The surface covered by the binder is a long, mostly hydrophobic face built from the helices of a metal-sensing transcriptional repressor from Lichenihabitantaceae. The starting binder is a minibinder of two helices, the first of which supplies most of the contacts.

Target sequence: MDIGAGTNNKREAAEKVAIIQRLARIEGQVRGLKQMAEGERRTLDQIQQVNAVVAALREVALLSISQEVKAQLAGMAASPAESGGDVQNLVELLRSTFRLV

Starting binder sequence: SDDDDEDEALLANLEYQKSFNKKVRKEFEEALKKLRELVKGDPKHEKEVKELSESYDKKDKKSEEMDKKAIEKIKKLL

A model of the two together, with the target as the first chain:
Amino acid sequence: MDIGAGTNNKREAAEKVAIIQRLARIEGQVRGLKQMAEGERRTLDQIQQVNAVVAALREVALLSISQEVKAQLAGMAASPAESGGDVQNLVELLRSTFRLV
Amino acid sequence: SDDDDEDEALLANLEYQKSFNKKVRKEFEEALKKLRELVKGDPKHEKEVKELSESYDKKDKKSEEMDKKAIEKIKKLL
């Protein structure tokens, strides 16, 4: 049995599940925020919940970028004969982290 | 007072942003270290990676300075 191929597929599936689980929790947080806005909750409570949702989304963005960066770096290491386009793609991906800062 | 509660909430958010930016920098530097090894001996790509690193340092430093100033202003109000 080829453990390497099976292990790679399990890692990708686990990484996708982690993103989906975080997004599911964020969906619940947004539903809660909607209920707060429909009700009588203080504006400050709503803003604090908005900040929590934003923070959770930024964590998802960082995790997604990190997973993709790791995947692209692994691909480059496995195929070092590739040139310019792979480096440029990874540079652009890393540059996208500037939006998180 | 209500104004103090709002200022404390804003301060907590700024402190979180500072902590998050450190996490982003760590992930960026770990990736950059590996990328430098992969492009070693390729002057064109070494230059591009160096420029990326320099651009990030400028962005991160500017963001840190803005956060520091905002935190100091809010702390004076408290």

At one end of this face, the target's Leu44 meets the beginning of binder helix 1. In the middle, target Leu62, Leu94, Phe98 and Val101 form a hydrophobic stretch, bordered by the charged residues Arg58, Glu59 and Arg95. At the far end, target Leu73, Met76, Ala77, Val87 and Leu90 receive the last turns of helix 1. Binder helix 2 runs alongside, mainly over target Val91, Arg95 and Phe98.

All structures and effects described here are computed from modelled interfaces; none is measured. Each mutant is compared with the parent sequence, the best design so far, and whether any of them binds in reality is unknown.

## Mutant 1: positions 9, 27, 56 and 59

The replacements are Ala9 to Thr and Glu27 to Thr on helix 1, with Tyr56 to Val and Lys59 to Trp on helix 2. In the parent sequence, Ala9 only grazes target Gln48, while Glu27 lies against Leu62 and hydrogen-bonds to Ser66. Tyr56 covers Phe98 and Val101, and Lys59 hydrogen-bonds to the backbone of Val101.

Together these replacements are predicted to impair binding, and the parent sequence is retained. Thr27 keeps both contacts of Glu27, and Trp59 now covers Phe98 and Val101, but Val56 has only a marginal contact with Phe98. The loss of aromatic surface at position 56 may contribute, although the four effects cannot be separated.

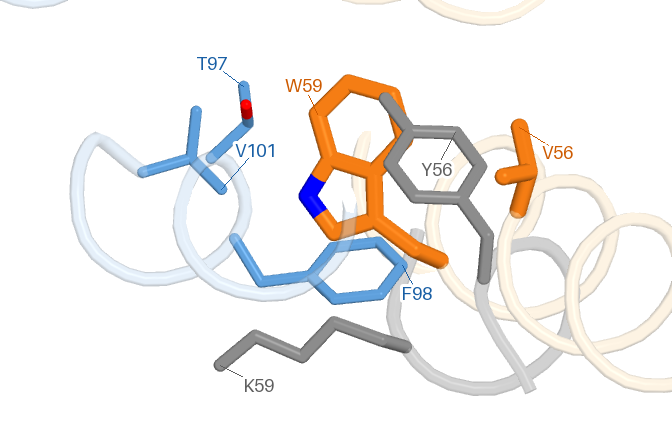
Close-up of Lys59 to Trp and Tyr56 to Val, with the old side chains gray, the new ones orange and target residues Thr97, Phe98 and Val101 blue. In every panel, a dashed line is a polar contact in that particular model; the text goes by what most predictions agree on, which may be fewer bonds.

## Mutant 2: positions 6 and 34

Glu6 to Lys and Lys34 to Gln both alter charge on helix 1. Glu6 rests on target Leu44, and Lys34 on target Leu73.

Predicted binding is essentially unchanged, so neither replacement is carried forward. Lys6 still touches Leu44 and Gln34 still touches Leu73, although Lys59 loses its hydrogen bond to the backbone of Val101. Since both partners are hydrophobic, the charge at these two binder positions probably matters little.

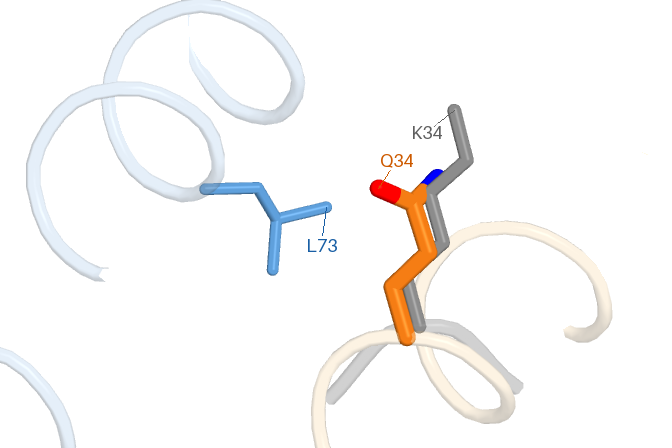
Close-up of Lys34 to Gln beside target residue Leu73.

## Mutant 3: positions 9 and 55

Here Ala9 to Ile, near the start of helix 1, is paired with Ser55 to Glu on helix 2. Ala9 has only marginal contact with target Gln48; Ser55 sits against target Phe98.

This pair is predicted to improve binding, and both replacements enter the parent sequence. Ile9 reaches Leu44 as well as Gln48. Glu55 stays on Phe98 and adds a salt bridge with target Arg95. Elsewhere, Asp5 gains a salt bridge with Arg42, and Tyr16 a hydrogen bond to the backbone of Ala55. A larger hydrophobic side chain near Leu44 and a negative charge near Arg95 both suit their surroundings, but their shares of the gain remain unresolved.

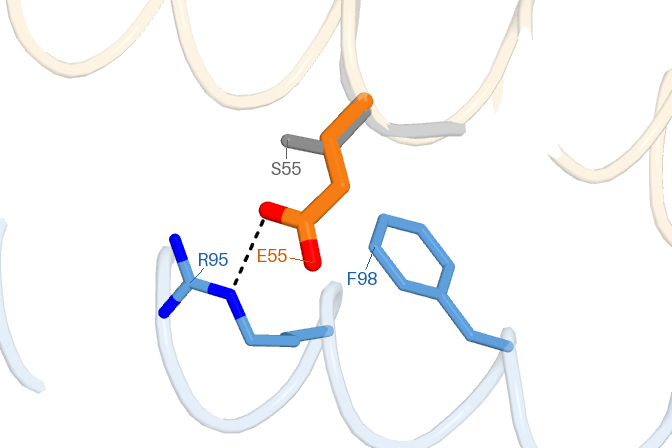
Close-up of Ser55 to Glu beside target residues Arg95 and Phe98.

## Mutant 4: positions 9, 27, 28 and 56

The new Ile9 becomes Asp, alongside Glu27 to Leu, Phe28 to Asn and Tyr56 to Phe. In the parent sequence, Ile9 touches target Leu44 and Gln48, Glu27 touches Leu62, Phe28 covers Leu94 and Phe98, and Tyr56 covers Phe98 and Val101.

The mutant is predicted to impair binding, leaving the parent sequence as it was. Asp9 hydrogen-bonds to Gln48 but abandons Leu44. Leu27 touches Ser66 instead of Leu62, Asn28 exchanges its hydrophobic contacts for a hydrogen bond to Thr97, and Phe56 lies on Leu94 and Phe98. The salt bridge from Asp5 to Arg42 also disappears. A charged side chain at position 9 plausibly suits Leu44 poorly, though the other replacements may share the cost.

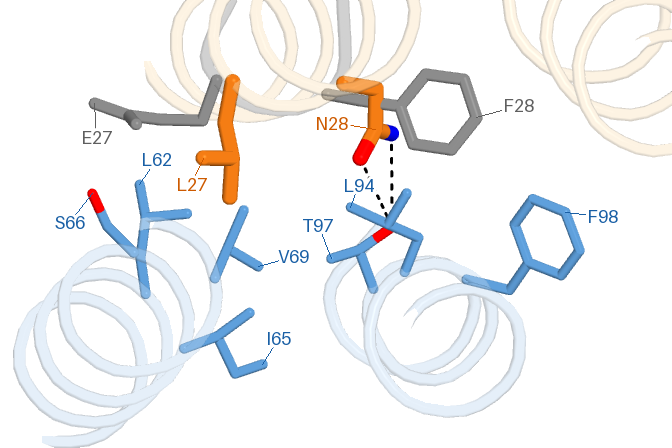
Close-up of Glu27 to Leu and Phe28 to Asn among target residues Leu62, Ile65, Ser66, Val69, Leu94, Thr97 and Phe98.

## Mutant 5: positions 5, 27, 32 and 56

This mutant combines Asp5 to Glu, Glu27 to Phe and Leu32 to Val on helix 1 with Tyr56 to Phe on helix 2. Asp5 forms a salt bridge with target Arg42, Glu27 touches Leu62, Leu32 has no lasting target contact, and Tyr56 covers Phe98 and Val101.

Binding is predicted to improve, and all four replacements join the parent sequence. Phe27 now touches Leu62, Ile65, Ser66, Val69, Leu94 and Thr97. Glu5 keeps the salt bridge and adds Leu44, despite lying near the like-charged Asp45. Val32 grazes Leu94, and Phe56 retains both contacts of Tyr56. The likeliest contributor is the large hydrophobic side chain at position 27, whose surroundings are mostly hydrophobic, but no single replacement is isolated.

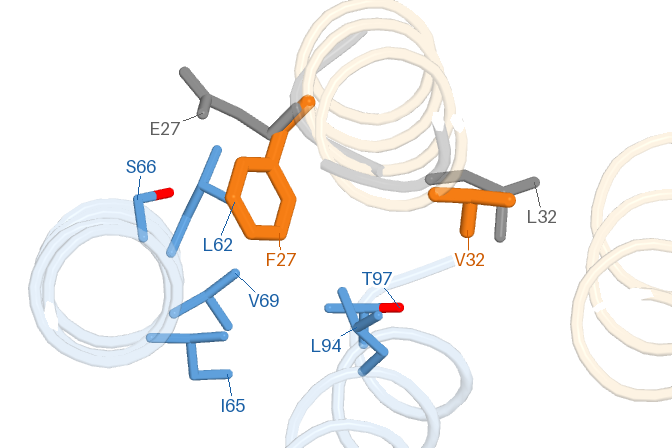
Close-up of Glu27 to Phe and Leu32 to Val among target residues Leu62, Ile65, Ser66, Val69, Leu94 and Thr97.

## Mutant 6: positions 6, 21, 38 and 56

The replacements are Glu6 to Asp, Asn21 to Trp, Leu38 to Phe and Phe56 to Tyr. Their predecessors touch, respectively, target Leu44; Val101; Met76 and Ala77; and Phe98 and Val101.

Binding is predicted to be strongly impaired, and the parent sequence stands. Asp6 and Trp21 keep their contacts. Phe38 remains on Met76 but leaves Ala77 for Ser83 and Val87, while Tyr56 keeps only Phe98. Nearby, Val24 loses Leu100 and Val101. The added bulk at position 21 may disturb this neighbour, but the contacts do not identify a single cause.

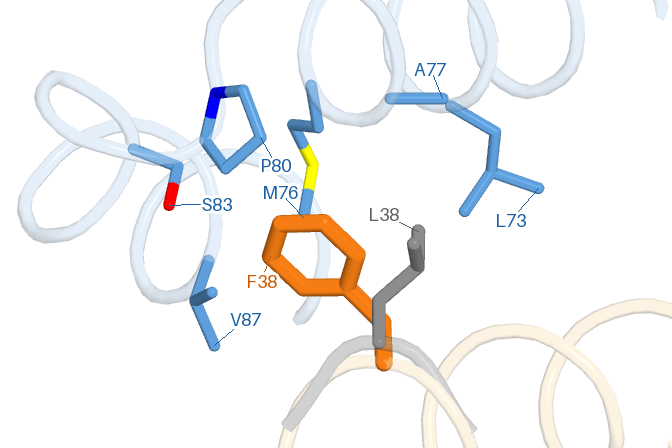
Close-up of Leu38 to Phe beside target residues Leu73, Met76, Ala77, Pro80, Ser83 and Val87.

## Mutant 7: positions 13, 23, 27 and 28

Asn13 to Gln and Lys23 to Arg accompany two aromatic exchanges, Phe27 to Tyr and Phe28 to Tyr. Asn13 touches target Asn51, Lys23 forms a salt bridge with Glu59, Phe27 spans the hydrophobic group from Leu62 to Thr97, and Phe28 covers Leu94 and Phe98.

The combination is predicted to impair binding and is not adopted. Gln13 hydrogen-bonds to Asn51, and Arg23 preserves the salt bridge. Tyr28 keeps its contacts and adds hydrogen bonds to Thr97 and the backbone of Phe98. Tyr27, however, hydrogen-bonds to the backbone of Ser66 and touches only Ser66 and Val69. Its polar hydroxyl is probably less suited to this hydrophobic setting than plain Phe.

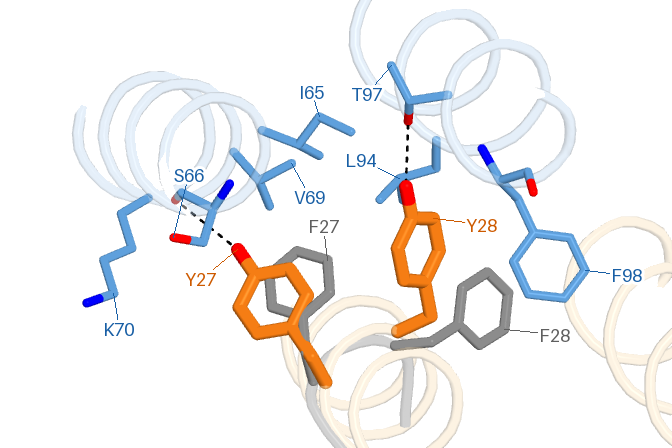
Close-up of Phe27 to Tyr and Phe28 to Tyr among target residues Ile65, Ser66, Val69, Lys70, Leu94, Thr97 and Phe98.

## Mutant 8: positions 6, 13, 20 and 34

Glu6 to Asp, Asn13 to Gly, Phe20 to Asp and Lys34 to Leu all fall on helix 1. Phe20 lies across target Arg58, Glu59, Leu62 and Leu100; the other three touch Leu44, Asn51 and Leu73, respectively.

A large impairment of binding is predicted, so the parent sequence remains. Asp6 adds a salt bridge with Arg42, Gly13 barely reaches Asn51, and Leu34 still touches Leu73. Asp20 forms a salt bridge with Arg58 but lies near the like-charged Glu59 and loses both leucines. Tyr16 loses its hydrogen bonds to Glu59 and the Ala55 backbone. One salt bridge probably does not repay the hydrophobic contact lost at position 20.

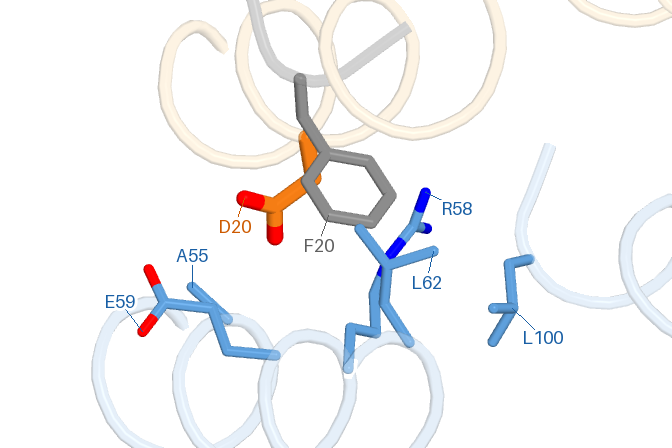
Close-up of Phe20 to Asp beside target residues Ala55, Arg58, Glu59, Leu62 and Leu100.

## Mutant 9: positions 13, 20, 56 and 60

Asn13 to Gln and Phe20 to Arg on helix 1 are combined with Phe56 to Leu and Asp60 to Gln on helix 2. Asn13 touches target Asn51, Phe20 spans Arg58 to Leu100, Phe56 covers Phe98 and Val101, and Asp60 grazes Val101.

The mutant is predicted to impair binding severely and is set aside. Gln13 still touches Asn51, Leu56 keeps Phe98 but loses Val101, and Gln60 gains Phe98. Arg20 touches only Arg58, whose charge matches its own. Like charges and lost hydrophobic contact at position 20 offer a plausible reason.

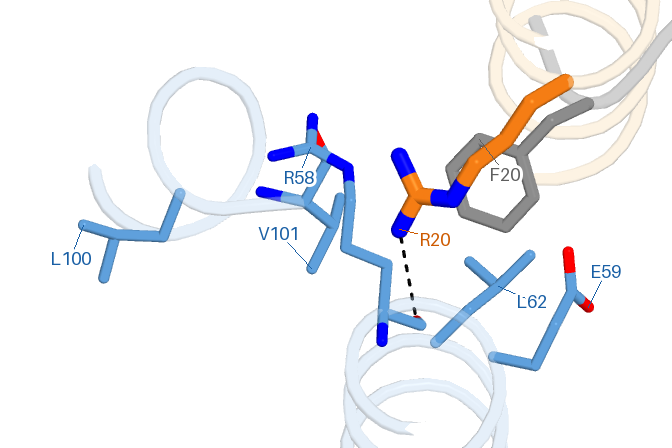
Close-up of Phe20 to Arg beside target residues Arg58, Glu59, Leu62, Leu100 and Val101.

## Mutant 10: positions 20, 23, 38 and 48

Phe20 to Arg appears again, now with Lys23 to Leu, Leu38 to Met and Glu48 to Asp. Lys23 holds target Glu59 through a salt bridge, Leu38 touches Met76 and Ala77, and Glu48 has marginal contact with Val87 and Gln88.

Again, binding is predicted to be greatly impaired, and the parent sequence persists. Arg20 touches only the like-charged Arg58, and Leu23 finds no lasting partner. Met38 keeps its contacts and adds Leu73, while Asp48 only grazes Gln88. Glu6 and Asn13 also lose their contacts with Leu44 and Asn51. Unfavourable charge at position 20 and the lost salt bridge at position 23 are both reasonable suspects.

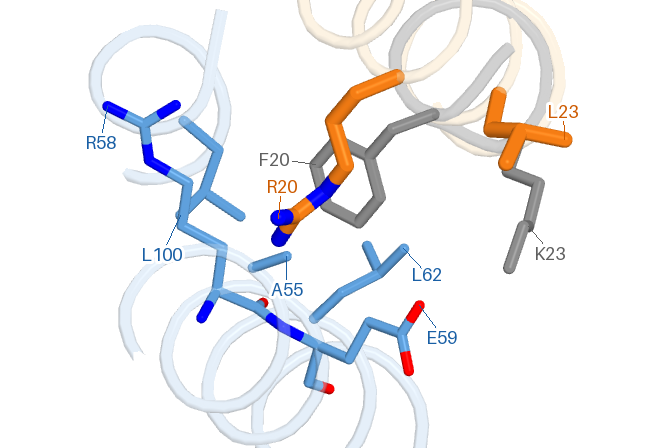
Close-up of Phe20 to Arg and Lys23 to Leu beside target residues Ala55, Arg58, Glu59, Leu62 and Leu100.

## Mutant 11: positions 23, 31, 48 and 52

The replacements are Lys23 to Phe, Ala31 to Met, Glu48 to Ala and Leu52 to Pro. Lys23 forms the salt bridge with target Glu59; Ala31 and Glu48 make only marginal contacts; Leu52, on helix 2, touches Val91, Leu94, Arg95 and Phe98.

Predicted binding is much poorer, and nothing is carried forward. Phe23 touches Leu62 instead of Glu59, and Met31 gains Val69, Lys70, Leu73 and Leu94. Ala48 remains marginal. Pro52 keeps Val91 and Arg95 but loses Leu94 and Phe98. Proline commonly disrupts helices, which may explain much of the damage.

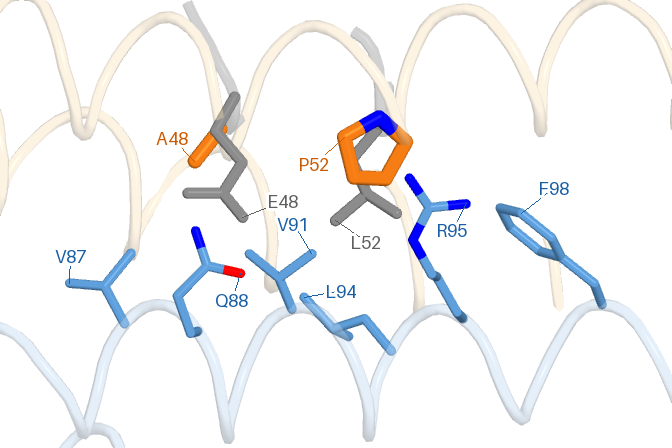
Close-up of Leu52 to Pro and Glu48 to Ala beside target residues Val87, Gln88, Val91, Leu94, Arg95 and Phe98.

## Mutant 12: positions 16, 27, 28 and 63

Tyr16 to Arg, Phe27 to Leu and Phe28 to Met on helix 1 join Ser63 to Lys on helix 2. Tyr16 touches target Ala55 and hydrogen-bonds to its backbone and to Glu59. Phe27 and Phe28 occupy the central hydrophobic stretch, and Ser63 grazes Val101.

No appreciable change in binding is predicted, and the parent sequence is kept. Arg16 retains Ala55 without the hydrogen bonds, Leu27 touches only Ser66 and Val69, Met28 keeps Leu94 and Phe98, and Lys63 gains Val101. Leu and Met remain hydrophobic, which may limit the cost of losing two aromatic rings.

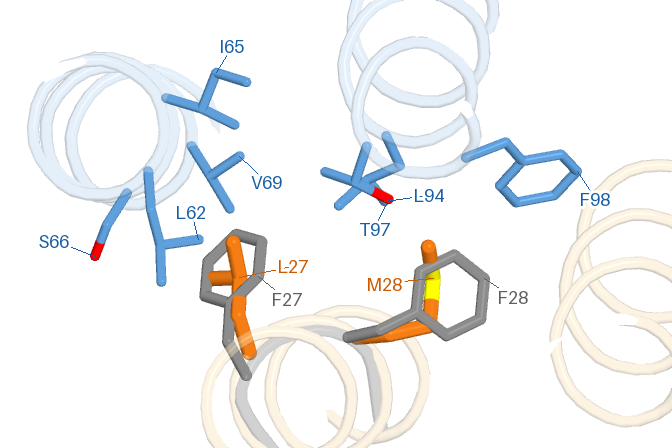
Close-up of Phe27 to Leu and Phe28 to Met among target residues Leu62, Ile65, Ser66, Val69, Leu94, Thr97 and Phe98.

## Mutant 13: positions 17 and 72

Gln17 to Arg lies on helix 1 and Glu72 to Lys on helix 2. Neither original side chain has a lasting contact with the target.

Binding is predicted to stay about the same, and the parent sequence is unchanged. Arg17 comes near the like-charged target Arg58, while Lys72 still touches nothing on the target. Both positions probably lie too far outside the main contacts to matter much.

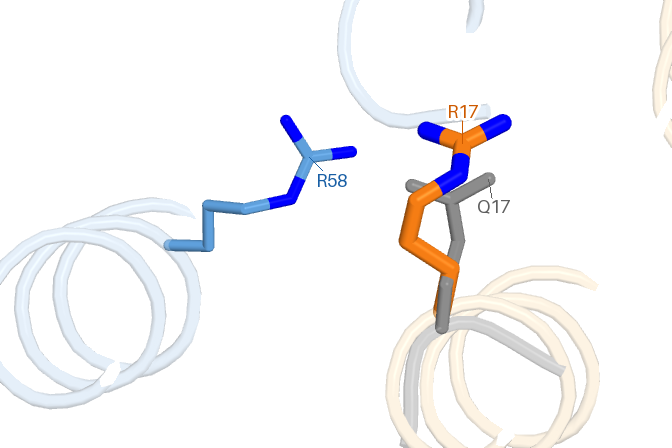
Close-up of Gln17 to Arg near target residue Arg58.

## Mutant 14: positions 6, 27, 55 and 56

Glu6 to Pro and Phe27 to Ser are combined with Glu55 to Phe and Phe56 to Ile. Glu6 touches target Leu44, Phe27 fills the central hydrophobic group, Glu55 pairs with Arg95 while touching Phe98, and Phe56 covers Phe98 and Val101.

Binding is predicted to be drastically impaired, so the parent sequence stays in place. The whole binder shifts on the target. The backbone of Pro6 hydrogen-bonds to Gln48, Ser27 merely grazes Ser66, Phe55 touches Arg95 without a salt bridge, and Ile56 keeps only Phe98. Glu5 loses Arg42 and Leu44. Ser27 is probably too small and polar for its site, but the shift obscures individual effects.

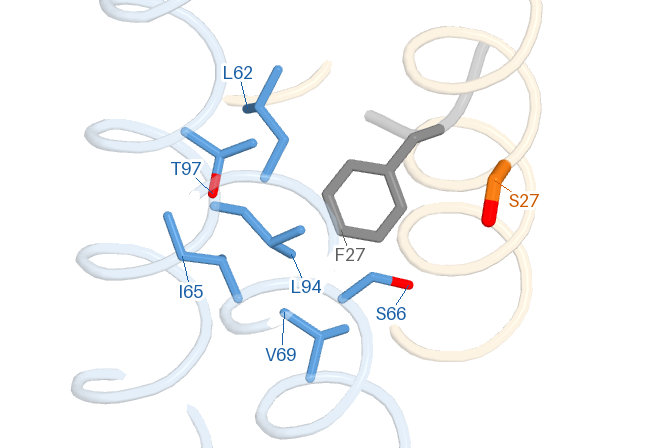
Close-up of Phe27 to Ser among target residues Leu62, Ile65, Ser66, Val69, Leu94 and Thr97.

## Mutant 15: positions 13, 21, 27 and 28

This mutant carries Asn13 to Asp, Asn21 to Phe, Phe27 to Trp and Phe28 to Leu. Asn13 touches target Asn51, Asn21 touches Val101, and the two phenylalanines cover the central hydrophobic stretch.

A severe impairment of binding is predicted, and the parent sequence is retained. Asp13 has no lasting contact; Phe21 reaches Arg58, Leu62 and Val101; Leu28 touches Thr97, Phe98 and Val101. Trp27 keeps only Ser66 and Val69. Glu5 and Glu6 lose their target contacts. Trp may be too large to settle where Phe27 does, though this is only one possible cause.

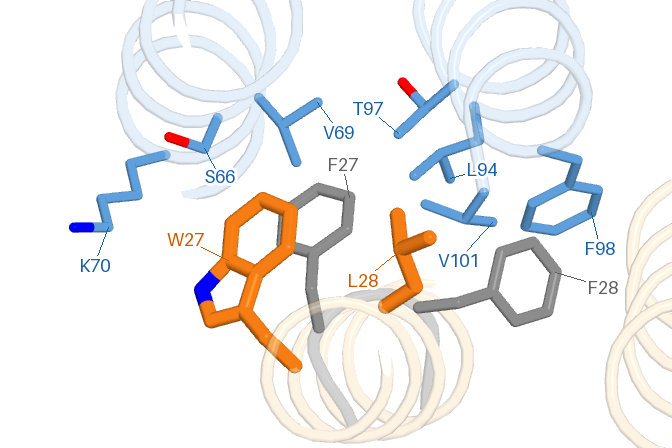
Close-up of Phe27 to Trp and Phe28 to Leu among target residues Ser66, Val69, Lys70, Leu94, Thr97, Phe98 and Val101.

## Mutant 16: positions 9, 35, 48 and 55

Ile9 to Met and Leu35 to Lys on helix 1 accompany Glu48 to Arg and Glu55 to Arg on helix 2. Ile9 touches target Leu44 and Gln48, Leu35 touches Met76 and Leu90, Glu48 is marginal, and Glu55 pairs with Arg95.

Binding is predicted to be profoundly impaired, and the parent sequence survives intact. The model finds no reliable placement for this mutant, so new contacts cannot be described. The positive charges introduced near hydrophobic residues and Arg95 are a likely source of trouble.

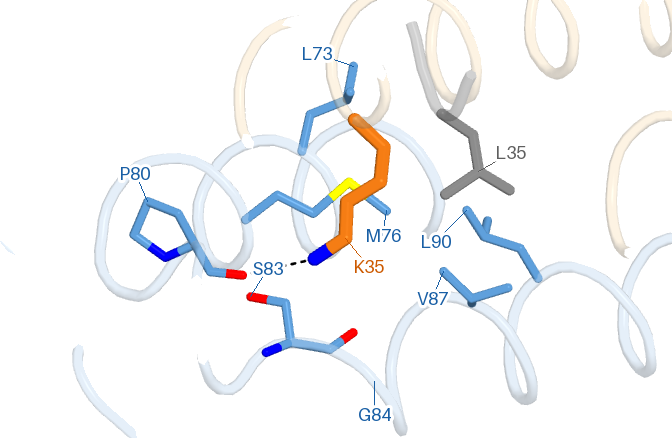
Close-up of Leu35 to Lys near target residues Leu73, Met76, Pro80, Ser83, Gly84, Val87 and Leu90.

## Mutant 17: positions 2, 16, 28 and 63

The replacements are Asp2 to Asn, Tyr16 to His, Phe28 to Gln and Ser63 to Asn. Asp2 and Ser63 only graze target Leu44 and Val101. Tyr16 touches Ala55 and hydrogen-bonds to its backbone and to Glu59, while Phe28 covers Leu94 and Phe98.

Predicted binding is again nearly unchanged, and the replacements are not kept. Asn2 and Asn63 remain marginal, His16 loses lasting contact, and Gln28 hydrogen-bonds to Thr97. Phe56 exchanges Val101 for Leu94. The contacts do not explain why these losses cost so little.

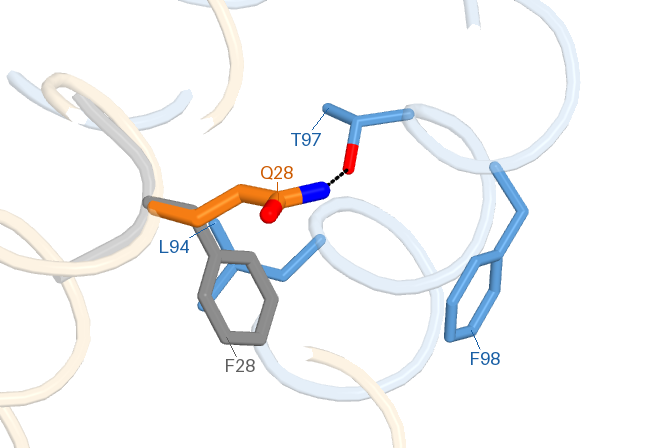
Close-up of Phe28 to Gln beside target residues Leu94, Thr97 and Phe98.

## Mutant 18: positions 38 and 56

Leu38 to Tyr, late in helix 1, is paired with Phe56 to Asp on helix 2. Leu38 touches target Met76 and Ala77; Phe56 covers Phe98 and Val101.

The pair is predicted to impair binding, and the parent sequence is not altered. Tyr38 touches Met76, Pro80, Ser83 and Val87, with hydrogen bonds to Ser83 and the backbone of Pro80. Asp56 keeps Phe98 but loses Val101, and Phe27 loses Leu62, Ile65 and Leu94. A charged side chain at position 56 is probably unsuited to its hydrophobic partners.

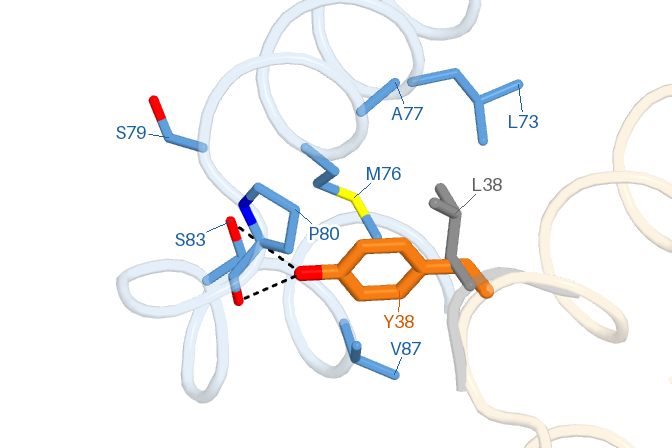
Close-up of Leu38 to Tyr beside target residues Leu73, Met76, Ala77, Ser79, Pro80, Ser83 and Val87.

## The best design and what the target favors

The best design overall is the parent sequence established by Mutant 5. It is predicted to bind far better than the starting design, from which it differs by Glu5, Ile9, Phe27, Val32, Glu55 and Phe56.

Final binder sequence: SDDDEEDEILLANLEYQKSFNKKVRKFFEEAVKKLRELVKGDPKHEKEVKELSEEFDKKDKKSEEMDKKAIEKIKKLL

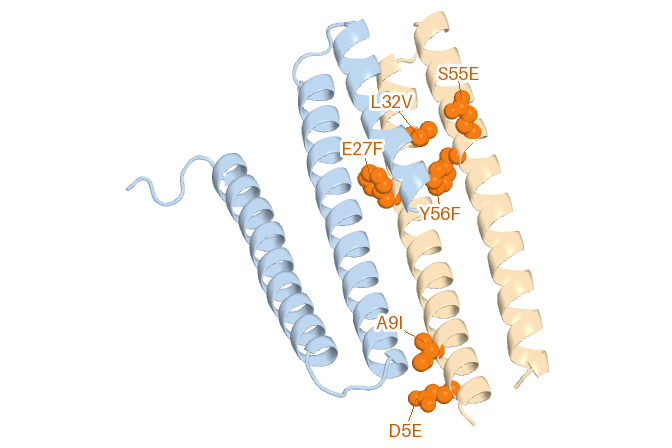
The whole final complex, with the target pale blue, the binder pale orange and the side chains that differ from the start shown as orange spheres.

The predictions favor a binder whose first helix presents a continuous hydrophobic face. Phe20 and Phe27 are central to it. Every mutant with a charge at position 20 fares much worse, though always in company. At position 27, Phe makes the broadest contacts; Tyr, Trp and Ser occur in poorer mutants, while Leu appears once without appreciable loss. Position 28 is more tolerant, since Met and Gln each occur in mutants that hold their level.

Near target Leu44, Ile9 is favored over Asp. Towards the far end, Leu35 and Leu38 suit the hydrophobic surface around Met76, and no replacement tried at either position accompanies a gain. On helix 2, Leu52 and Phe56 serve target Phe98 and its neighbours; proline at 52 and a smaller or charged side chain at 56 are best avoided.

Charge is favored where it finds an opposite partner: Glu5 with target Arg42, Lys23 with Glu59, and Glu55 with Arg95. Positive charge facing target Arg58 or Arg95 is a risk. Positions 17 and 72 appear free to vary, as do 6 and 34 when exchanged for Lys and Gln. Because most replacements were tested in groups, these preferences are predictions about combinations more than verdicts on single residues.